The target was S-adenosylmethionine decarboxylase proenzyme from Pseudomonadota.

Target sequence: MDFTGTHLLIDLFGCHGLDDIEVVEATLRETVAAAGATLLELRLHGFGKGQGVTGVAMLAESHISIHTWPEKDYAAADIFLCGRRHDLDAALKALASGLTAERYTEQRLQRGYGVEVPVG

Starting minibinder sequence: GDYSLEEYFEKFLELLAEDDPDFDELAEILEEVVENSDIVDLDIFFSEVVDFLFEDKMDPELVDEVFKIFHDAYSEFLDADDFDDKDNS

Co-folded model of the target and the binder:
């Protein structure tokens, strides 16, 4: 079955609030809503005061993740969404706004999923 | 390393599925991935591990440990610095 999704890899620079787990949680929730996706489960882990946060939003058929480094004012995010109903541009705006990023870069990959994919 | 990225992934999941996973061994696998691939590959690897964690209903403490070793692996990759490169000051 030829099935593909868009995998969006985002580097965010000049961010704020990166050590605040509530900021990262709110950003994930807003990103999911902006994308038009359905949130199933949300897991976040803070690595300590002044340290980064990892957050993952599990969706019906995909996920969104954020990893932060407050000491670098930097976040890495990963959005993988299947189907054409989702609004990736709105998701990107919500993500960058939630972390107050000064700039970001993005890379879009087309992927099949649910299979053993040789890499390397 | 002697392993393909797929072989690292299979080994990682095999070790993670043990009753008392050795997070030092898991971290060593991530170090090999960082040394032999790029951040895109690490992102893909994390994505696959996340799917495993939530499908298996893993103990929250184990999820926290997985998040920690991935954070450390990303940190070492970012500290190597070569990917943002030209503006090294």
């Amino acid at each position: 079955m030829d099935f593909t999704g868009t995998h969006l890899l985002i580097d965010l620079f000049g961010c704020h609030g990166l050590d605040d787990i509530e900021v990262v949680e709110a950003t994930l929730r807003e990103t999911v809503a902006a994308a038009g996706a359905t949130l199933l489960e949300l897991r976040l882990h803070g690595f300590g005061k002044g340290q980064g946060v990892t957050g993952v939003a599990m969706l019906a058929e995909s996920h969104i993740s954020i990893h932060t480094w407050p000491e670098k004012d930097y976040a890495a995010a990963d959005i993988f969404l299947c189907g054409r109903r989702h609004d990736l541009d709105a998701a990107l705006k919500a993500l960058a706004s939630g972390l107050t990023a000064e700039r970001y870069t993005e890379q879009r990959l087309q992927r099949g999923y649910g299979v053993e994919v040789p890499v390397g | 390393g002697d392993y393909s990225l797929e072989e690292y992934f299979e080994k990682f999941l095999e070790l993670l599925a043990e009753d008392d996973p050795d997070f030092d061994e898991l971290a060593e696998i991530l170090e090999e991935v960082v040394e032999n691939s790029d951040i895109v590959d690490l992102d893909i690897f994390f994505s696959e591990v996340v799917d495993f964690l939530f499908e298996d209903k893993m103990d929250p403490e184990l999820v926290d440990e997985v998040f920690k070793i991935f954070h450390d692996a990303y940190s070492e990759f970012l500290d190597a610095d070569d990917f943002d490169d030209k503006d090294n000051s």

Every structure described here, and every gain, loss or lack of change, was computed rather than measured.

The first mutant combined the binder replacements p.Phe54Ser and p.Lys68Asn, and its predicted binding was weaker. Phe54, in helix 3, had rested against target Glu41, Arg43 and Met58, whereas serine reached only Met58. In helix 4, Asn68 merely grazed target Phe47, against which lysine had packed. Both shorter side chains probably buried less surface. The starting design remained the template, the best design so far.

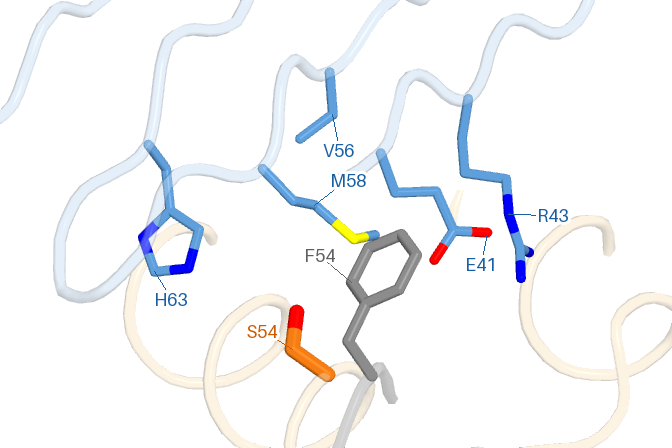
The p.Phe54Ser site, with the old side chain gray, the new one orange and target residues, including Glu41, Arg43 and Met58, blue. The close-ups each come from a single predicted structure, whose polar contacts are dashed; the text counts only contacts that most of the models share.

Pairing p.Val50Leu with p.Phe67Asn was expected to reduce affinity sharply. Binder Val50 had touched target Val56 and Met58, while Phe67 had covered target Arg43, Thr54 and Val56. The mutant could not be placed reliably, so its contacts were unknown. An amide may have suited this largely nonpolar patch poorly, or leucine may have crowded it.

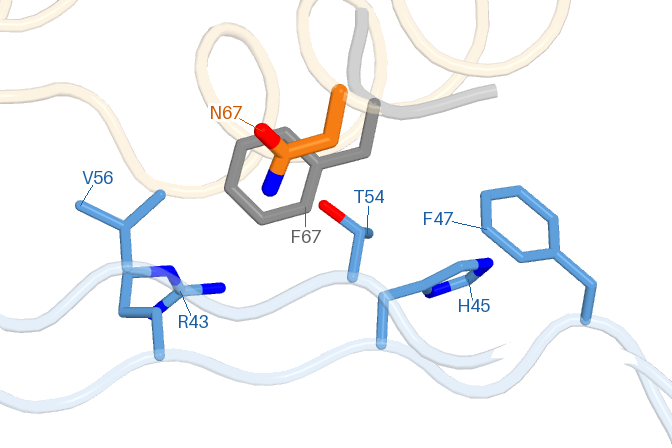
The p.Phe67Asn site beside target Arg43, Thr54 and Val56.

With p.Leu62Glu and p.Leu78Val, the modelled interface improved. Binder position 62 made no consistent contact in either form, and Val78 met target Trp69, Lys72 and Tyr74, as leucine had. Binder Glu48 gained a salt bridge to target Arg111, but His71 lost its hydrogen bond to target Trp69, and Asp79 exchanged a salt bridge with target Lys72 for proximity to the like-charged Glu71. These mixed changes did not explain the gain. The mutant became the template.

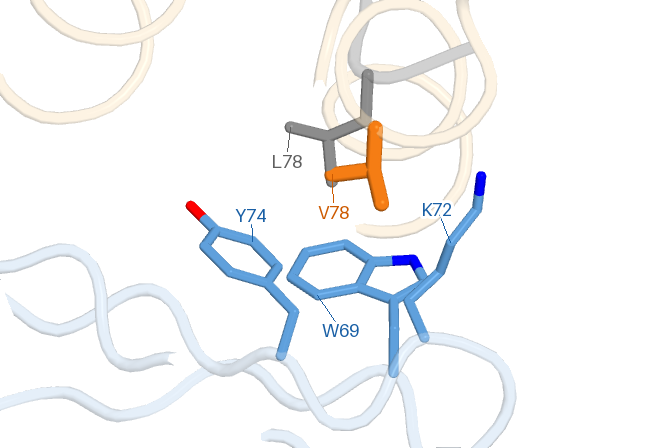
The p.Leu78Val site among target Trp69, Lys72 and Tyr74.

Together, p.Glu6Asn, p.Ser47Tyr, p.Asp64Val and p.His71Met were predicted to diminish binding greatly. In the template, Ser47 hydrogen-bonded to target His63, Asp64 engaged target Arg43 and His45, and His71 lay against target Phe47 and Trp69; Glu6 had no regular partner. Disturbing three polar interface residues at once was a plausible cause, but no dependable binding arrangement emerged to show which mattered.

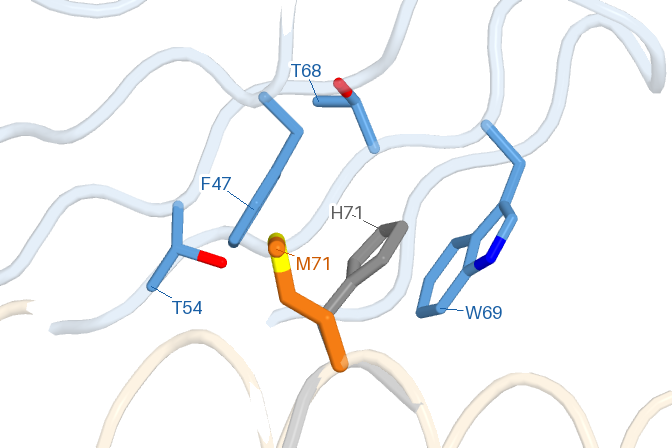
The p.His71Met replacement, overlaid on the template's pose, near target Phe47 and Trp69.

A mutant carrying p.Glu10Phe, p.Ile39Val, p.Asp64Ser and p.Val78Phe had much weaker predicted binding. Ser64 kept the hydrogen bond to target His45 but lost the salt bridge to target Arg43. Phe78 retained target Trp69 and Tyr74 while losing Lys72, Val39 gave up a faint contact with that same tyrosine, and position 10 stayed off the interface. A ring may have been too bulky at binder position 78, although these modest contact changes hardly accounted for so large a decline.

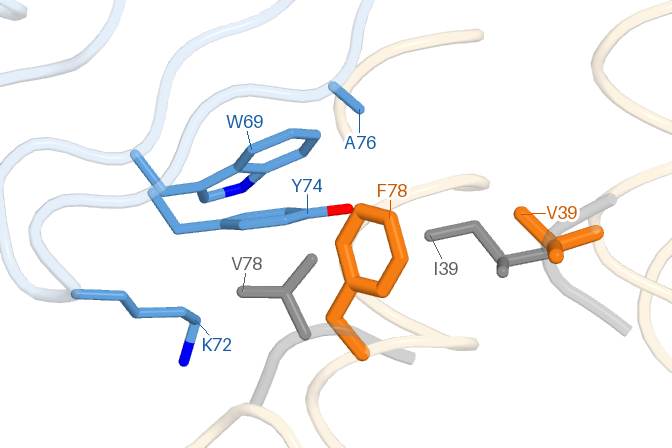
The p.Val78Phe and p.Ile39Val sites with target Trp69, Lys72 and Tyr74.

The set p.Asp43Gln, p.Glu48Asp, p.Asp64Thr and p.Lys86Ile was expected to enhance affinity. Binder Asp43 had sat near target Asp78; neutral glutamine presumably relieved that repulsion, while staying against target Leu9 and hydrogen-bonding to the backbone of target Ala77. In helix 5, Ile86 made a new nonpolar contact with target Phe13, and elsewhere binder Tyr74 gained a hydrogen bond to target His67. Asp48 preserved the bridge to target Arg111. Thr64 kept only the packing against target His45, suggesting that aspartate's polar bonds were dispensable here. All four replacements entered the template.

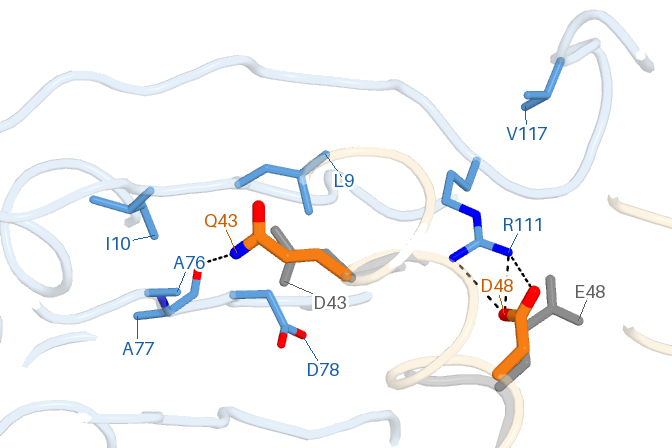
The p.Asp43Gln and p.Glu48Asp sites with target Leu9, Ala77, Asp78 and Arg111.

When p.Ser4Asn, p.Phe46Ala, p.Val78Trp and p.Ser89Gln were introduced, the modelled interface deteriorated severely. Phe46 had covered Val56, Ser65 and His67 on the target's strands, and alanine reached none of them. Trp78 kept valine's partners, while positions 4 and 89 remained unengaged. Removal of the Phe46 ring seemed the likeliest cause, though tryptophan's bulk and the loss of binder Tyr74's hydrogen bond could have contributed.

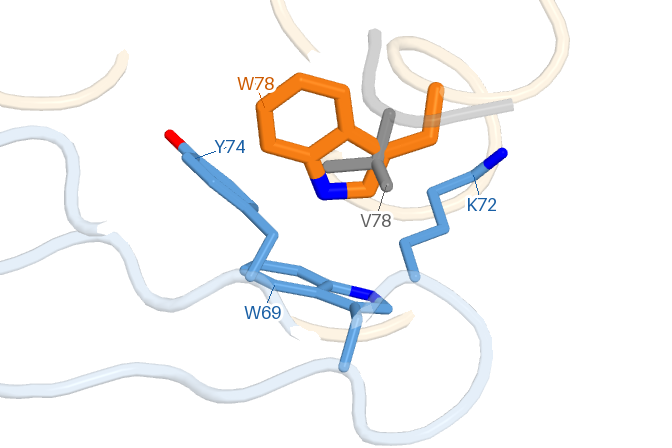
The p.Val78Trp site beside target Trp69, Lys72 and Tyr74.

Predicted binding was weaker with p.His71Arg and p.Val78Leu. Arg71 maintained histidine's contacts with target Phe47 and Trp69 and added a hydrogen bond to the backbone of target Thr68. However, Leu78 lost touch with target Lys72, and binder Gln43 and Tyr74 both lost their hydrogen bonds. The local gain apparently did not repay the losses elsewhere.

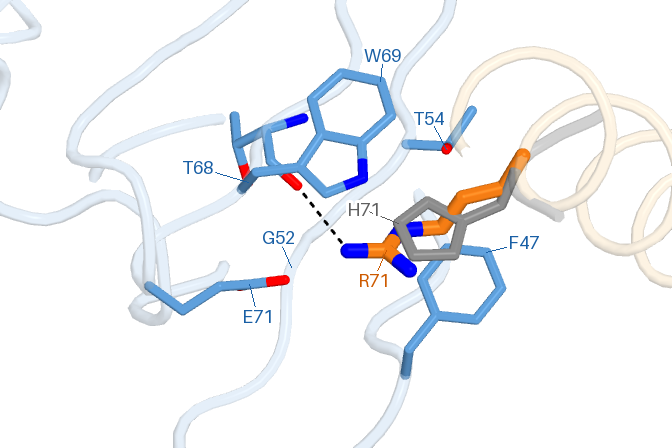
The p.His71Arg site with target Phe47, Thr68 and Trp69.

The next mutant, bearing p.Phe46Leu, p.Phe67Val, p.Tyr74Trp and p.Asp87Glu, also had weaker predicted binding. Leu46 retained only target His67, and Val67 touched target Thr54 and Gly55, so neither covered target Val56 any longer. Trp74 packed as tyrosine had, but without its hydrogen bond. Glu87 reached target Phe13 and Arg103, yet shrinking the two phenylalanines probably outweighed that addition.

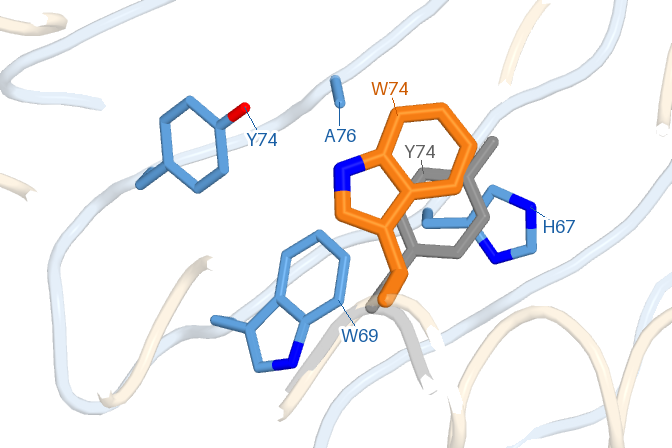
The p.Tyr74Trp site near target His67, Trp69 and Ala76.

Combining p.Glu6Ser, p.Gln43Lys, p.Phe54Leu and p.Pro60Tyr was expected to reduce affinity markedly. The binder shifted on the target: Lys43 left glutamine's partners, target Leu9 and Ala77, for His63, and Leu54 held only target Arg43. Where Pro60 had brushed that arginine, tyrosine met a different patch including target Phe47, His67 and Glu71. Position 6 still made no lasting contact. The new contacts likely reflected displacement more than better fit.

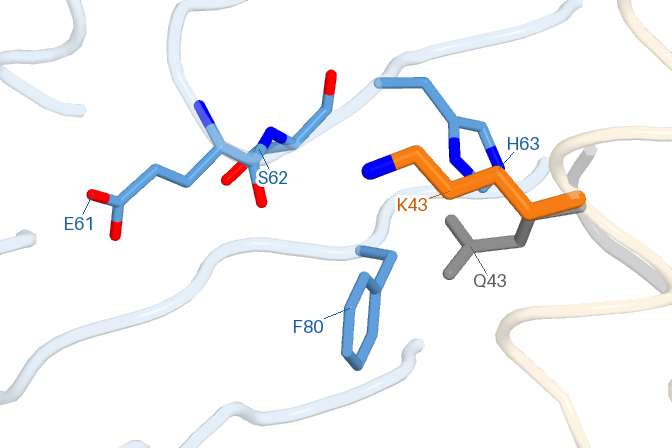
The p.Gln43Lys site, with the old binder overlaid on the new pose, near target Ser62, His63 and Phe80.

The modelled interface deteriorated with p.Phe54Tyr, p.Ser75Gly and p.Asp79Ser. Tyr54 kept target Met58 but traded Glu41 and Arg43 for Leu40, perhaps to accommodate its hydroxyl. Gly75 lost serine's hydrogen bond to target Trp69 and may also have loosened helix 4. Ser79 removed the like-charge pairing with target Glu71, but any benefit was insufficient.

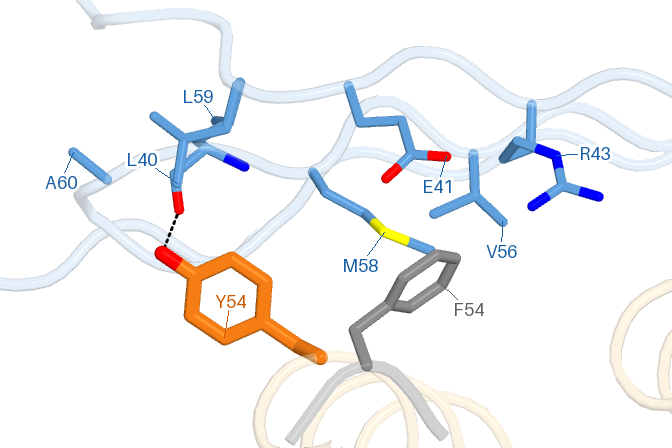
The p.Phe54Tyr site among target Leu40, Glu41, Arg43 and Met58.

The pair p.Glu6Gln and p.Asp51Ser left predicted binding essentially unchanged. Position 6 remained outside the interface, and Ser51 lost aspartate's hydrogen bond to target His63. Either that bond contributed little, or new contacts, including a salt bridge from binder Asp84 to target Lys72, compensated. The template was kept.

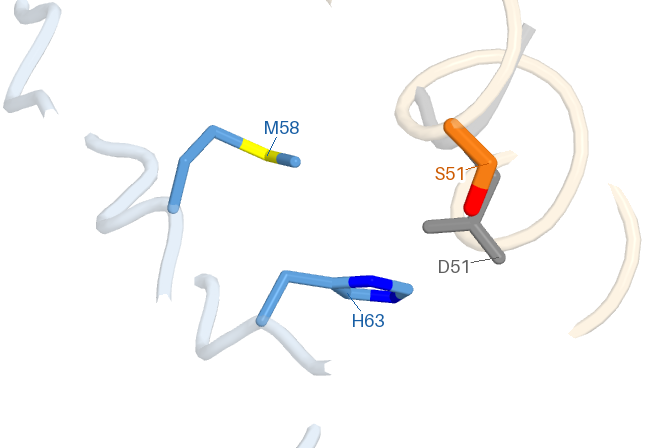
The p.Asp51Ser site beside target Met58 and His63.

Introducing p.Phe46Trp, p.Tyr74Glu, p.Val78Leu and p.Asp87Leu was predicted to diminish binding. Trp46 added hydrogen bonds to target Ser65, His67 and Asp78, Leu87 reached target Phe13, and Leu78 kept valine's partners. Against this, Glu74 lost target Ala76, Gln43 lost its bond to the target backbone, and Val50 left target Met58. Partly burying a carboxylate beside target Trp69, or accommodating the larger ring at binder position 46, may have cost more than the new bonds returned.

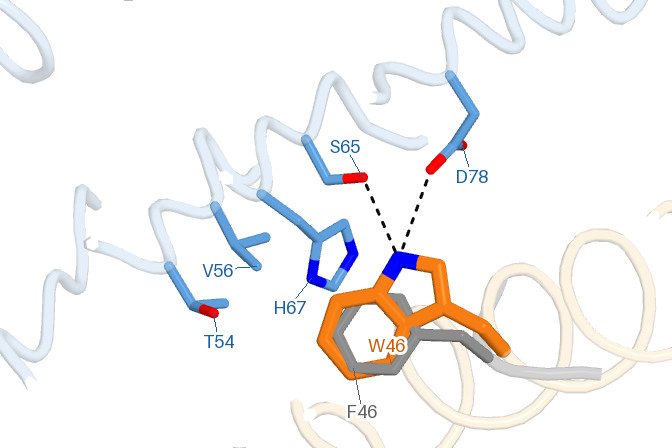
The p.Phe46Trp site with target Val56, Ser65, His67 and Asp78.

The replacements p.Ile39Leu, p.Tyr74Met and p.Asp87Leu were predicted to boost binding. Leu39 settled against target Tyr74, which isoleucine had only skimmed. Flexible, uncharged Met74 stayed against target His67 and Trp69, although it lacked tyrosine's hydrogen bond and contact with target Ala76. Whereas Asp87 had scarcely reached target Arg103, Leu87 bonded to it through its own backbone and lay against target Phe13 and Tyr74. Binder Asp84 also formed a salt bridge with target Lys72. Better nonpolar coverage of the target's aromatic rings plausibly drove the gain, and this mutant became the template.

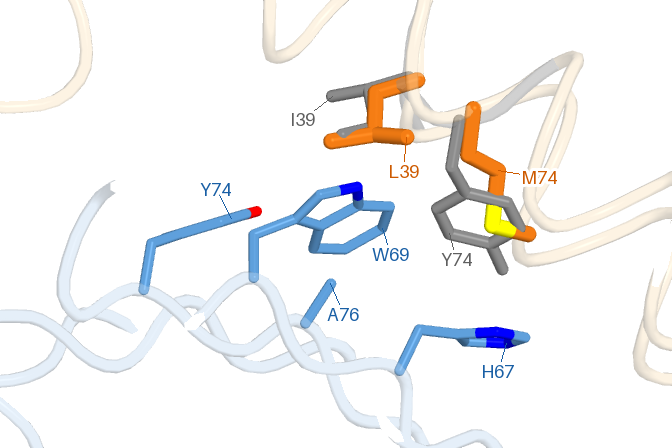
The p.Tyr74Met and p.Ile39Leu sites with target His67, Trp69 and Tyr74.

With p.Val40Thr and p.Asp51Glu, expected affinity stayed about level. Thr40 turned a marginal contact with target Gln107 into a hydrogen bond, and Glu51 bonded to target Ser62 as well as His63. Such bonds may only have offset the cost of stripping water from the polar groups. Neither replacement was retained.

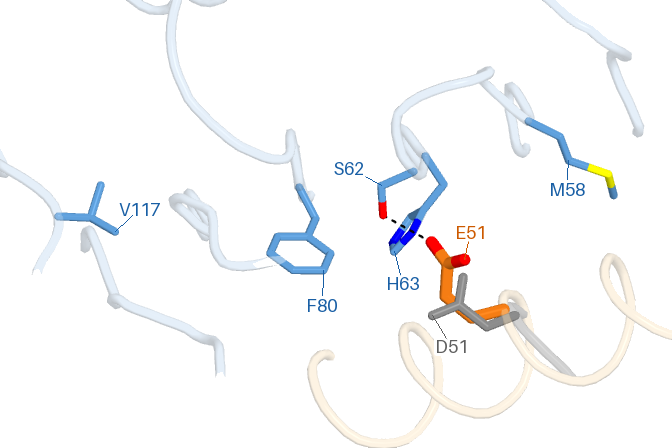
The p.Asp51Glu site near target Ser62 and His63.

After p.Val63Leu and p.Asp84Gln, the modelled interface was neither appreciably better nor worse. Leu63 packed more fully than valine against target Arg43, while Gln84 gave up the salt bridge to target Lys72. The effects may have cancelled, or both may have been small, and the template stood.

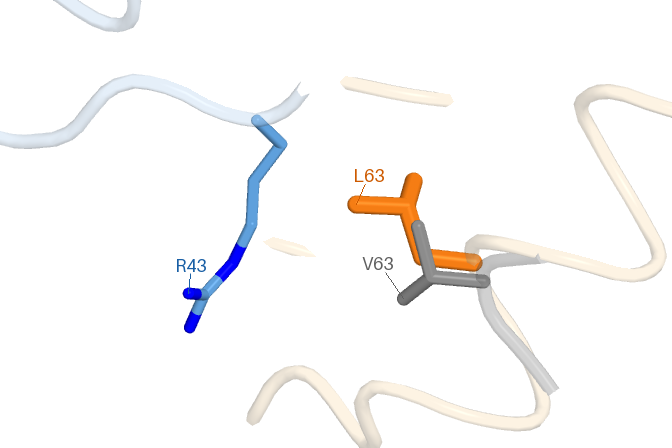
The p.Val63Leu site beside target Arg43.

The combination of p.Leu39Gln, p.Gln43Met, p.Phe54Met and p.Ser75Ile was expected to reduce affinity. Gln39 replaced packing against target Tyr74 with a hydrogen bond. Met43 touched target His67, Ala76, Ala77 and Asp78 but lacked glutamine's bond to the backbone. Met54 retained only target Met58, and Ile75 lost the hydrogen bond to target Trp69. Losing these bonds together with the broad face of Phe54 probably explained the decline.

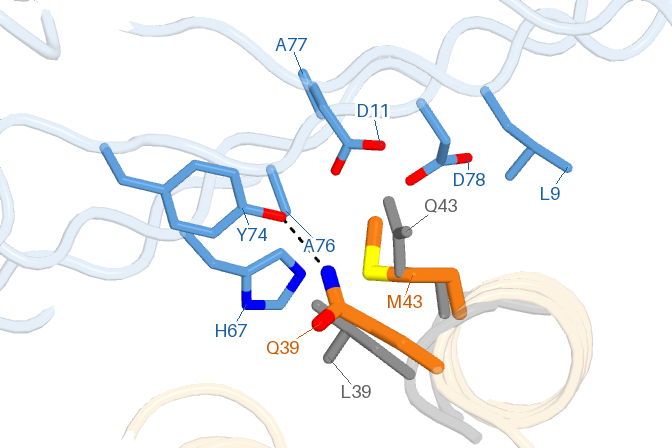
The p.Gln43Met and p.Leu39Gln sites with target Leu9, Tyr74, Ala77 and Asp78.

The best design overall, with far stronger predicted binding than the start, carried p.Ile39Leu, p.Asp43Gln, p.Glu48Asp, p.Leu62Glu, p.Asp64Thr, p.Tyr74Met, p.Leu78Val, p.Lys86Ile and p.Asp87Leu.

Final sequence: GDYSLEEYFEKFLELLAEDDPDFDELAEILEEVVENSDLVDLQIFFSDVVDFLFEDKMDPEEVTEVFKIFHDAMSEFVDADDFDDILNS

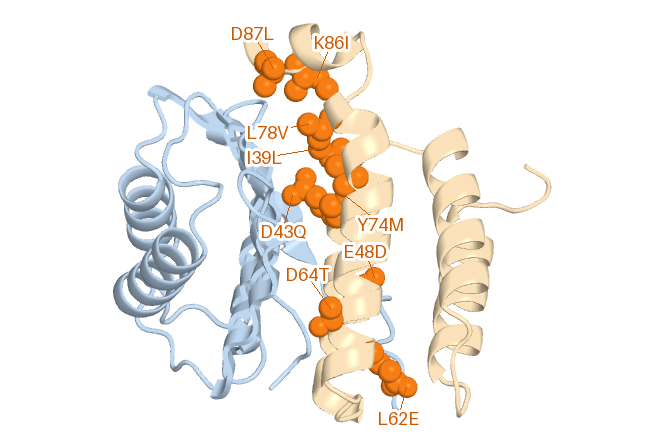
The final complex, with the target pale blue, the binder pale orange and side chains that differ from the start as orange spheres.

Because no replacement was tested alone, the preferences of individual positions remained inferences. The predictions favored a nonpolar core of binder Phe46, Val50, Phe54 and Phe67 over the target's strands around Val56 and Met58. Around target Trp69, they favored binder His71, an uncharged packing residue at 74, hydrogen-bonding Ser75 and compact Val78. Aliphatic side chains at binder positions 39, 86 and 87 extended the interface over target Tyr74 and Phe13. The favored polar partners were a neutral amide at 43, near target Ala77 and Asp78, and an acid at 48, facing target Arg111, while positions 40, 51, 63 and 84 tolerated the alternatives tried. The predictions argued against shrinking or enlarging the three phenylalanines, placing an aromatic ring at 78 or a charge at 43 or 74, and adding hydrogen bonds at the expense of existing packing.